# Substitutions in a nanobody against a ribonuclease P protein

The target is the ribonuclease P protein component from Hydrogenibacillus.

Target sequence: MAVERLRKSDDFARVIENGRSVADGRLVLYYLRRDDGGPVRIGFSVGKKVGKAVVRNYYKRVLREIARKIADRFPPGVDVVVIARPSIRGSDFWAVDASFRRLAVRARLAEAAALFPPPGGPDG

Starting nanobody, numbered sequentially along the chain: QVQLQESGGGLVQAGGSLRLSCAASGSTSNIDTTGWYRQAPGKEREFVATINSRGRIKYADSVKGRFTISRDNAKNTVYLQMNSLKPEDTAVYYCAVLSYIDRSLYKLRWYWGQGTQVTVSS

All structures and outcomes here are computed predictions, and none was tested by experiment.

## 1. T33D

Thr33, in the nanobody's CDR1, lay lightly against the target's Ala113. Replacing it with aspartate brought a large predicted loss, and the mutant could not be placed reliably on the target. A charged carboxylate may have been costly beside a nonpolar methyl group. Thr33 stayed.

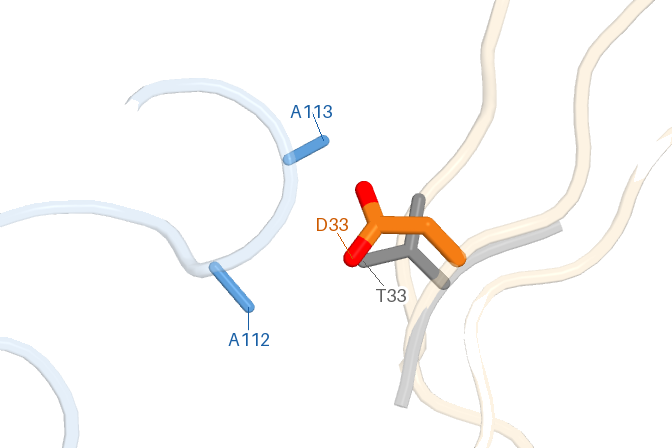
T33D beside the target's Ala112 and Ala113, with the old side chain in gray, the new one in orange and target residues in blue. These views use one predicted model apiece and draw its polar contacts as dashes; some don't hold up in repeat predictions, and the text doesn't count them.

## 2. K58N

Lys58, in CDR2, made only glancing contact with the target's Glu111. Asparagine gave a predicted gain, and this mutant became the best design so far.

Asn58 formed a hydrogen bond to Glu111, although the nanobody's Asn52 lost its own bond to that residue and the Leu105 backbone lost one to the target's Arg102. A short, well-placed donor apparently served better than a flexible lysine whose opposite charge had produced no salt bridge.

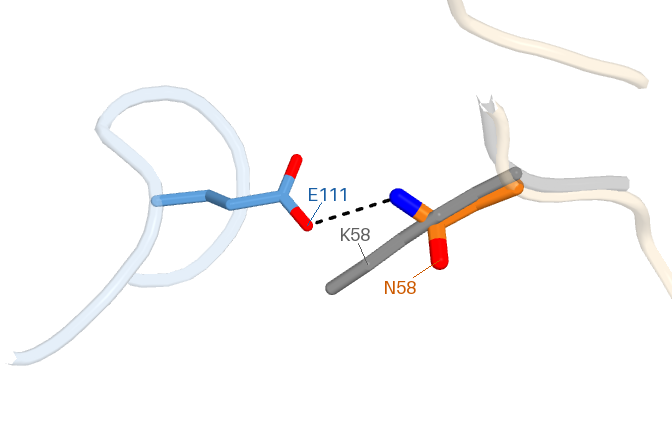
K58N with the target's Glu111.

## 3. L98F

Leu98, in CDR3, rested against the target's Ala112 and Ala113. With phenylalanine there, the predicted loss was large and no dependable binding arrangement emerged. Both side chains are hydrophobic, so the likelier problem was shape: a rigid ring may not fit where leucine nestled. Leu98 was retained.

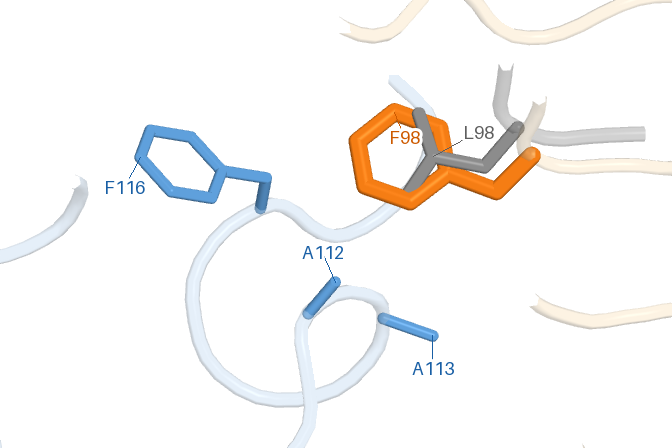
L98F near the target's Ala112, Ala113 and Phe116.

## 4. L108F

Leu108, also in CDR3, leaned on the target's Phe116. The substitution to phenylalanine produced a predicted gain and was carried forward with K58N.

Phe108 kept that contact and also reached the target's Val105 and Ala112, suggesting that the ring covered a hydrophobic patch that leucine had only partly filled. The nanobody's Asn52 regained its bond to Glu111, and Tyr106 touched Val105 while losing a hydrogen bond to the target's Arg106. Nanobody Lys107 came close to the similarly charged Arg102.

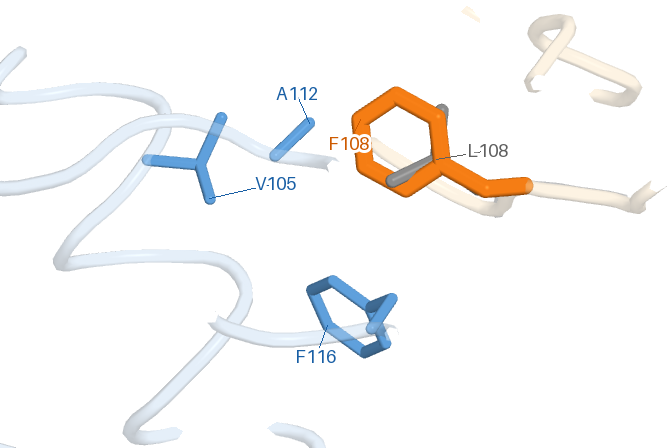
L108F with the target's Val105, Ala112 and Phe116.

## 5. K107R

Lys107, in CDR3, lay against the target's Arg102 despite their shared positive charge. Arginine left the prediction essentially unchanged. It preserved both the contact and the charge pairing, as might be expected of a conservative exchange. The best design so far kept lysine.

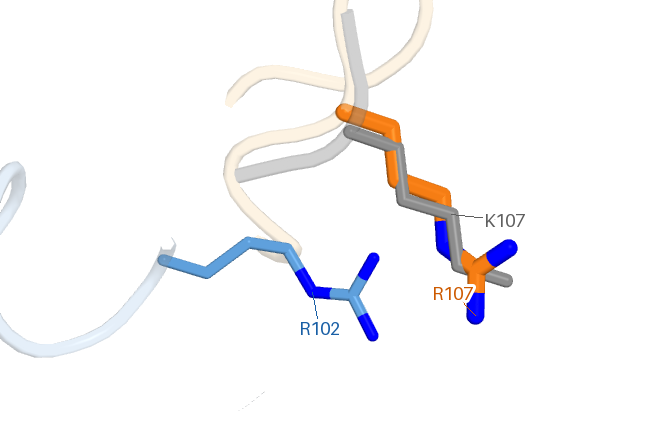
K107R beside the target's Arg102.

## 6. L105Y + Y106V + F108Y

In CDR3, Leu105 grazed the target's Arg102, Tyr106 spanned Arg102, Val105 and Arg106, and Phe108 covered Val105, Ala112 and Phe116. Together these substitutions caused a large predicted loss and were dropped.

Tyr105 still only grazed Arg102, Val106 held Arg102 alone, and Tyr108 no longer reached Val105. The nanobody's Lys107 also left Arg102. Reduced coverage of the target helix was a plausible cause, though no single substitution could be blamed.

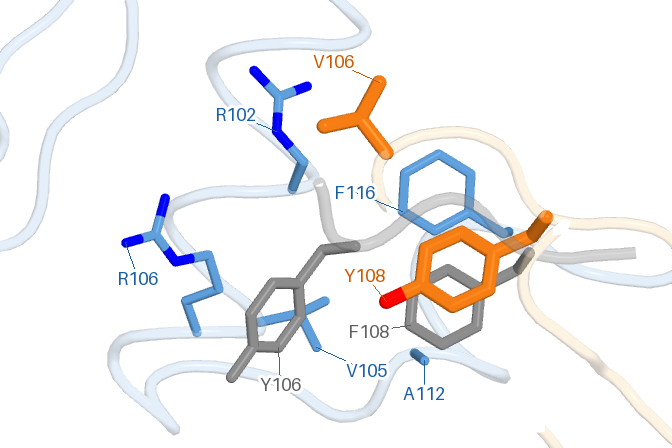
F108Y and Y106V with the target's Arg102, Val105, Arg106, Ala112 and Phe116.

## 7. Y106E + F108Y + W110I

Tyr106 and Phe108 covered the target's surface from Arg102 to Phe116. Their CDR3 neighbor Trp110 met the target's Ala113, Pro117 and Pro118 and donated a hydrogen bond to the Phe116 backbone. The mutant suffered a large predicted loss, yielded no credible complex and was discarded.

Isoleucine has neither tryptophan's broad face nor its NH donor, and glutamate cannot reproduce a ring's packing. The combination probably removed too much aromatic surface.

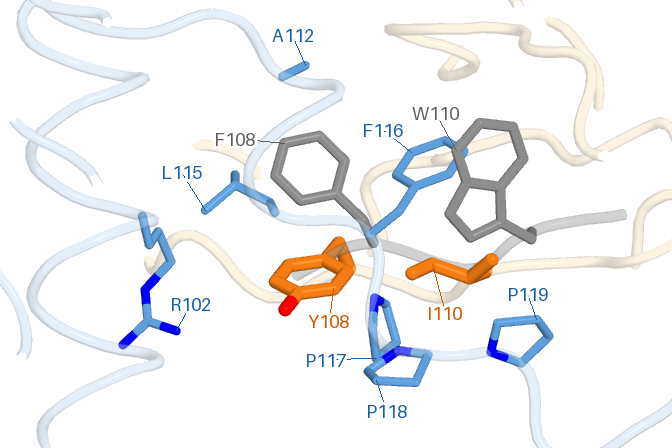
W110I and F108Y near the target's Arg102, Ala112 and Leu115 through Pro119.

## 8. Y106P

This time Tyr106, lying across the target's Arg102, Val105 and Arg106, was changed alone. Proline led to a predicted loss, so tyrosine stayed.

Pro106 touched only Arg102, and a new contact between framework Arg45 and the target's Gly120 did not compensate. This supported a role for a large ring along the helix, although proline may also have constrained the CDR3 backbone.

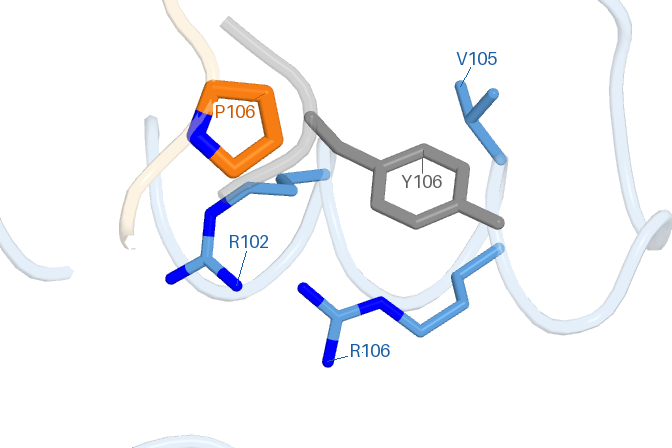
Y106P with the target's Arg102, Val105 and Arg106.

## 9. N52I + R54D + Y106W

In CDR2, Asn52 was hydrogen bonded to the target's Glu111, and Arg54 rested against the like-charged Arg108. Tyr106 again lay along the Arg102 to Arg106 helix. The result was a predicted loss, and none of the substitutions was kept.

Several changes looked attractive: Asp54 formed a salt bridge with Arg108, Trp106 preserved tyrosine's contacts, and nanobody Trp110 reached the target's Pro119. Ile52, however, pressed against Glu111 without being able to bond to it. Putting a nonpolar group beside that charge may have outweighed the benefits.

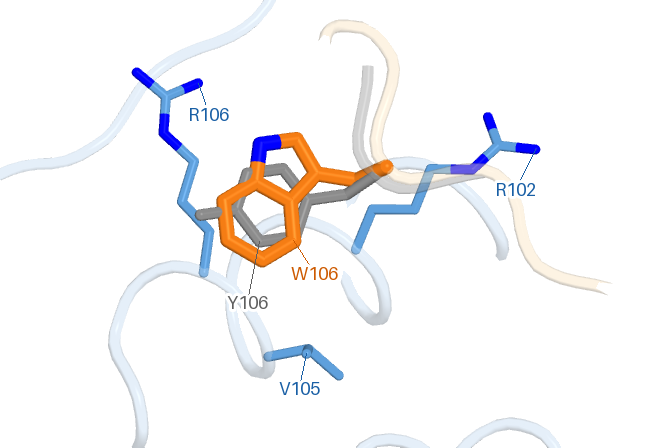
Y106W with the target's Arg102, Val105 and Arg106.

## 10. N30D + N58H + Y100F

Asn30 in CDR1 and Tyr100 in CDR3 had no lasting contact with the target, while Asn58 was hydrogen bonded to its Glu111. A predicted gain made this mutant the best design so far, with all three substitutions carried forward.

His58 kept the hydrogen bond and added close packing against Glu111. Asp30 and Phe100 still made no consistent target contact. Histidine offered the most visible explanation, but it was not tested alone, and the others could have acted through loop shape or overall charge.

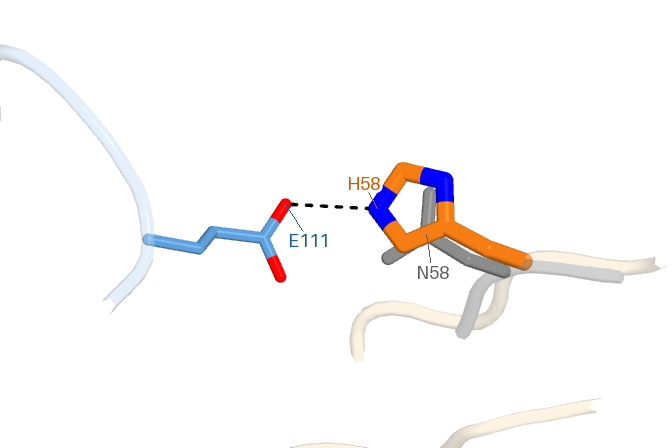
N58H with the target's Glu111.

## 11. S104G + L105Q + F108Y

In CDR3, Ser104 and Leu105 brushed the target's Arg106 and Arg102, respectively, while Phe108 sat on Val105, Ala112 and Phe116. The predicted loss was large, and the mutant was set aside.

Gly104 lost its light contact, and Gln105 remained peripheral. As in mutant 6, Tyr108 missed Val105, hinting that a hydroxyl suited this hydrophobic patch poorly. Glycine could also have loosened the loop.

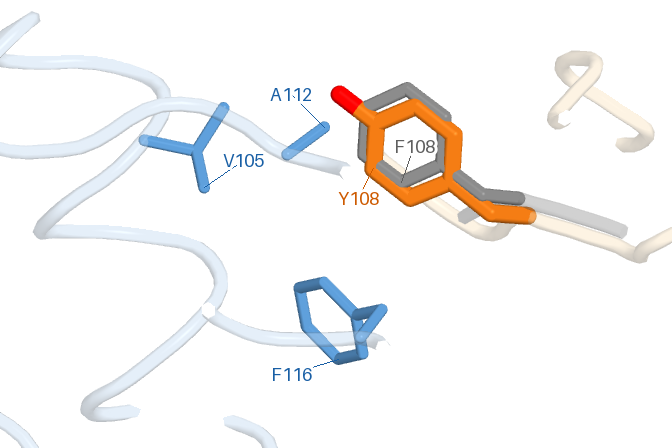
F108Y with the target's Val105, Ala112 and Phe116.

## 12. N52S + H58Y + K107D

The nanobody's Asn52 and His58 both made hydrogen bonds to the target's Glu111, and Lys107 lay against Arg102. Changing them together gave a large predicted loss, leaving the best design so far in place.

Asp107 gained a salt bridge with Arg102, but Ser52 scarcely reached Glu111 and Tyr58 touched it without bonding. As in mutant 9, a new salt bridge seemed unable to offset weaker hydrogen bonding to Glu111.

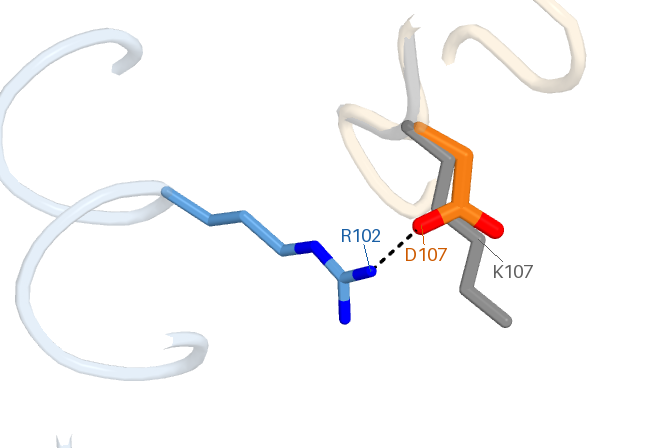
K107D beside the target's Arg102.

## 13. R56S + K107T + F108L

Arg56, in CDR2, lay against the target's Glu111 and formed a salt bridge with it. Lys107 touched Arg102, and Phe108 covered the patch around Phe116. This mutant was also rejected after a large predicted loss.

Ser56 offered a hydrogen bond in place of the salt bridge, Asn52 lost its bond, Thr107 hardly met Arg102, and Leu108 reached only Phe116. New framework contacts with the target's Gly121 and Pro122, and a restored bond from the Leu105 backbone to Arg102, evidently could not repay the losses at the center.

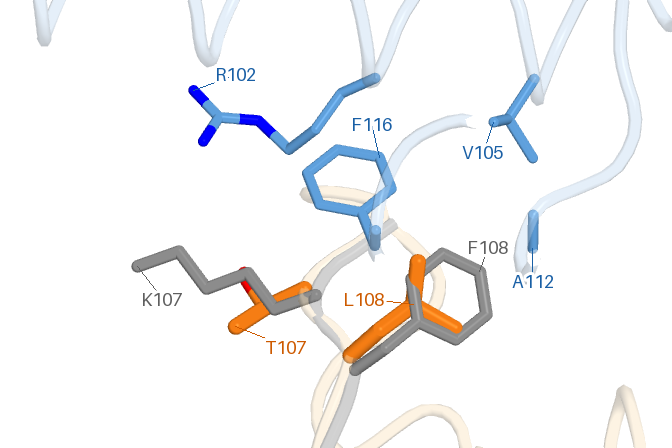
F108L and K107T with the target's Arg102, Val105, Ala112 and Phe116.

## 14. R56T + L98R + F108W

Arg56 paired with the target's Glu111, Leu98 sat on Ala112 and Ala113, and Phe108 adjoined Val105, Ala112 and Phe116. A large predicted loss followed, with no trustworthy placement of the nanobody, and the substitutions were abandoned.

Threonine could not form the salt bridge, arginine brought charge to a nonpolar site, and tryptophan may have been too bulky. Any of these could have contributed.

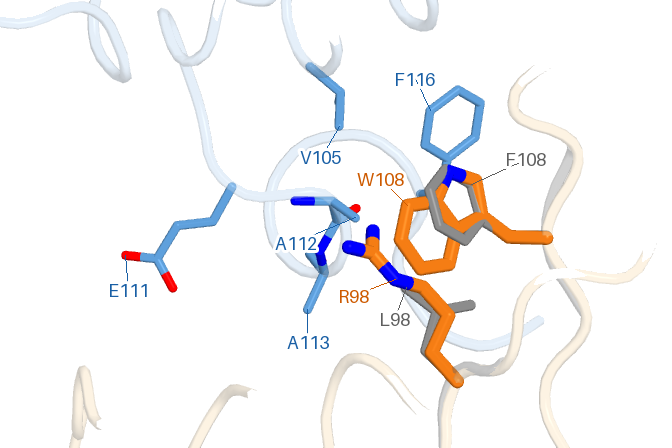
F108W and L98R laid onto the earlier design's pose, with the target's Val105, Glu111, Ala112, Ala113 and Phe116.

## 15. R54S + L105Y + Y106V

The nanobody's Arg54 touched the target's Arg108, Leu105 skimmed Arg102, and Tyr106 stretched over Arg102, Val105 and Arg106. The combination incurred a large predicted loss and was not adopted.

Ser54 removed the like-charge pairing but also the contact. Tyr105 only brushed Arg102 and Arg106, and Val106 again held just Arg102. Nanobody Asn52 lost its bond to Glu111, and Lys107 withdrew from Arg102. The resemblance to mutant 6 suggested that a ring at position 105 could not replace one at 106.

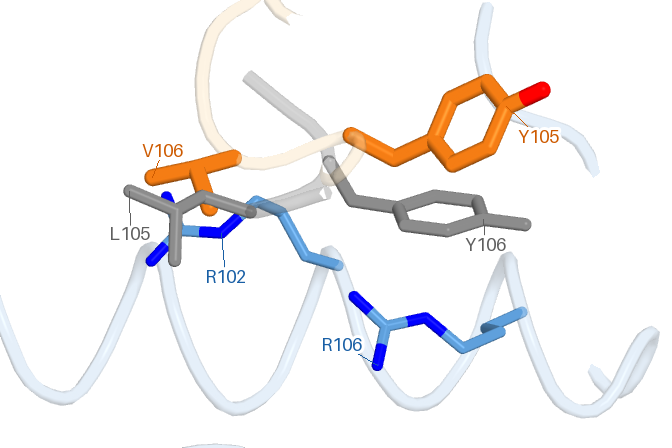
Y106V and L105Y with the target's Arg102 and Arg106, the old binder laid onto the new pose.

## 16. D32E + L98V + S104F

Asp32 in CDR1 and Ser104 in CDR3 lightly touched the target's Ala112 and Arg106, respectively, while Leu98 sat against Ala112 and Ala113. The predicted loss was large, so the best design so far stood.

Glu32 brought negative charge near the target's Glu111, where His58 lost its hydrogen bond and Arg56 its packing. Val98 fell almost out of reach of the alanines, and Phe104 remained marginal. Repulsion and poorer filling probably outweighed added contacts with the target's Phe116, Gly121 and Pro122.

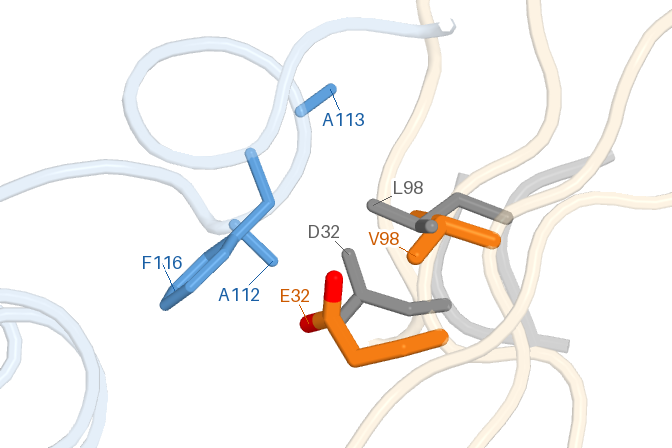
L98V and D32E with the target's Ala112, Ala113 and Phe116.

## The final design and what the target favors

Mutant 10 was the best overall. It carried N30D + K58H + Y100F + L108F relative to the start, with a large predicted gain and a confidently modelled interface.

Final sequence: QVQLQESGGGLVQAGGSLRLSCAASGSTSDIDTTGWYRQAPGKEREFVATINSRGRIHYADSVKGRFTISRDNAKNTVYLQMNSLKPEDTAVYYCAVLSFIDRSLYKFRWYWGQGTQVTVSS

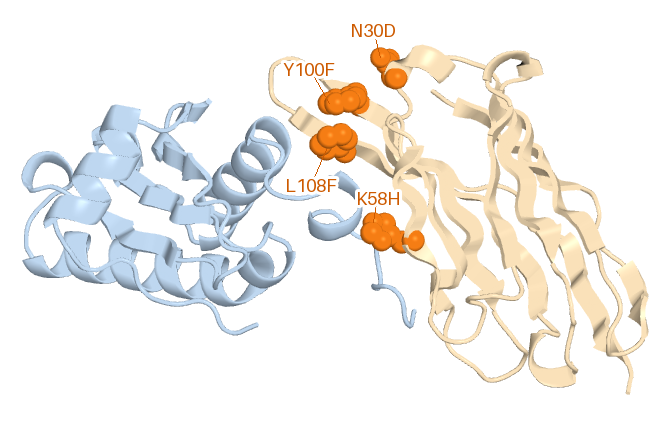
The whole final complex, with the target in pale blue, the nanobody in pale orange and side chains that differ from the start as orange spheres.

The predictions favor a closely fitted hydrophobic CDR3. Nanobody Phe108 suits the target's Val105, Ala112 and Phe116, Leu98 suits Ala112 and Ala113, and a large ring such as Tyr106 covers Arg102, Val105 and Arg106. Trp110, never changed alone, contacts Ala113 and Pro117 through Pro119 and bonds to the Phe116 backbone, while framework Tyr37 and Trp112 meet Pro118.

Around the target's Glu111, the predictions favor hydrogen bond donors at nanobody positions 52 and 58, here asparagine and histidine, together with the Arg56 salt bridge. Position 107 accepts lysine or arginine.

They disfavor aspartate at nanobody position 33, phenylalanine at 98 and proline at 106. With less certainty, because the evidence comes from combined substitutions, they also argue against valine at 98 or 106, tyrosine at 108, negative charge near Glu111, and giving up the hydrogen bonds to Glu111 for salt bridges elsewhere.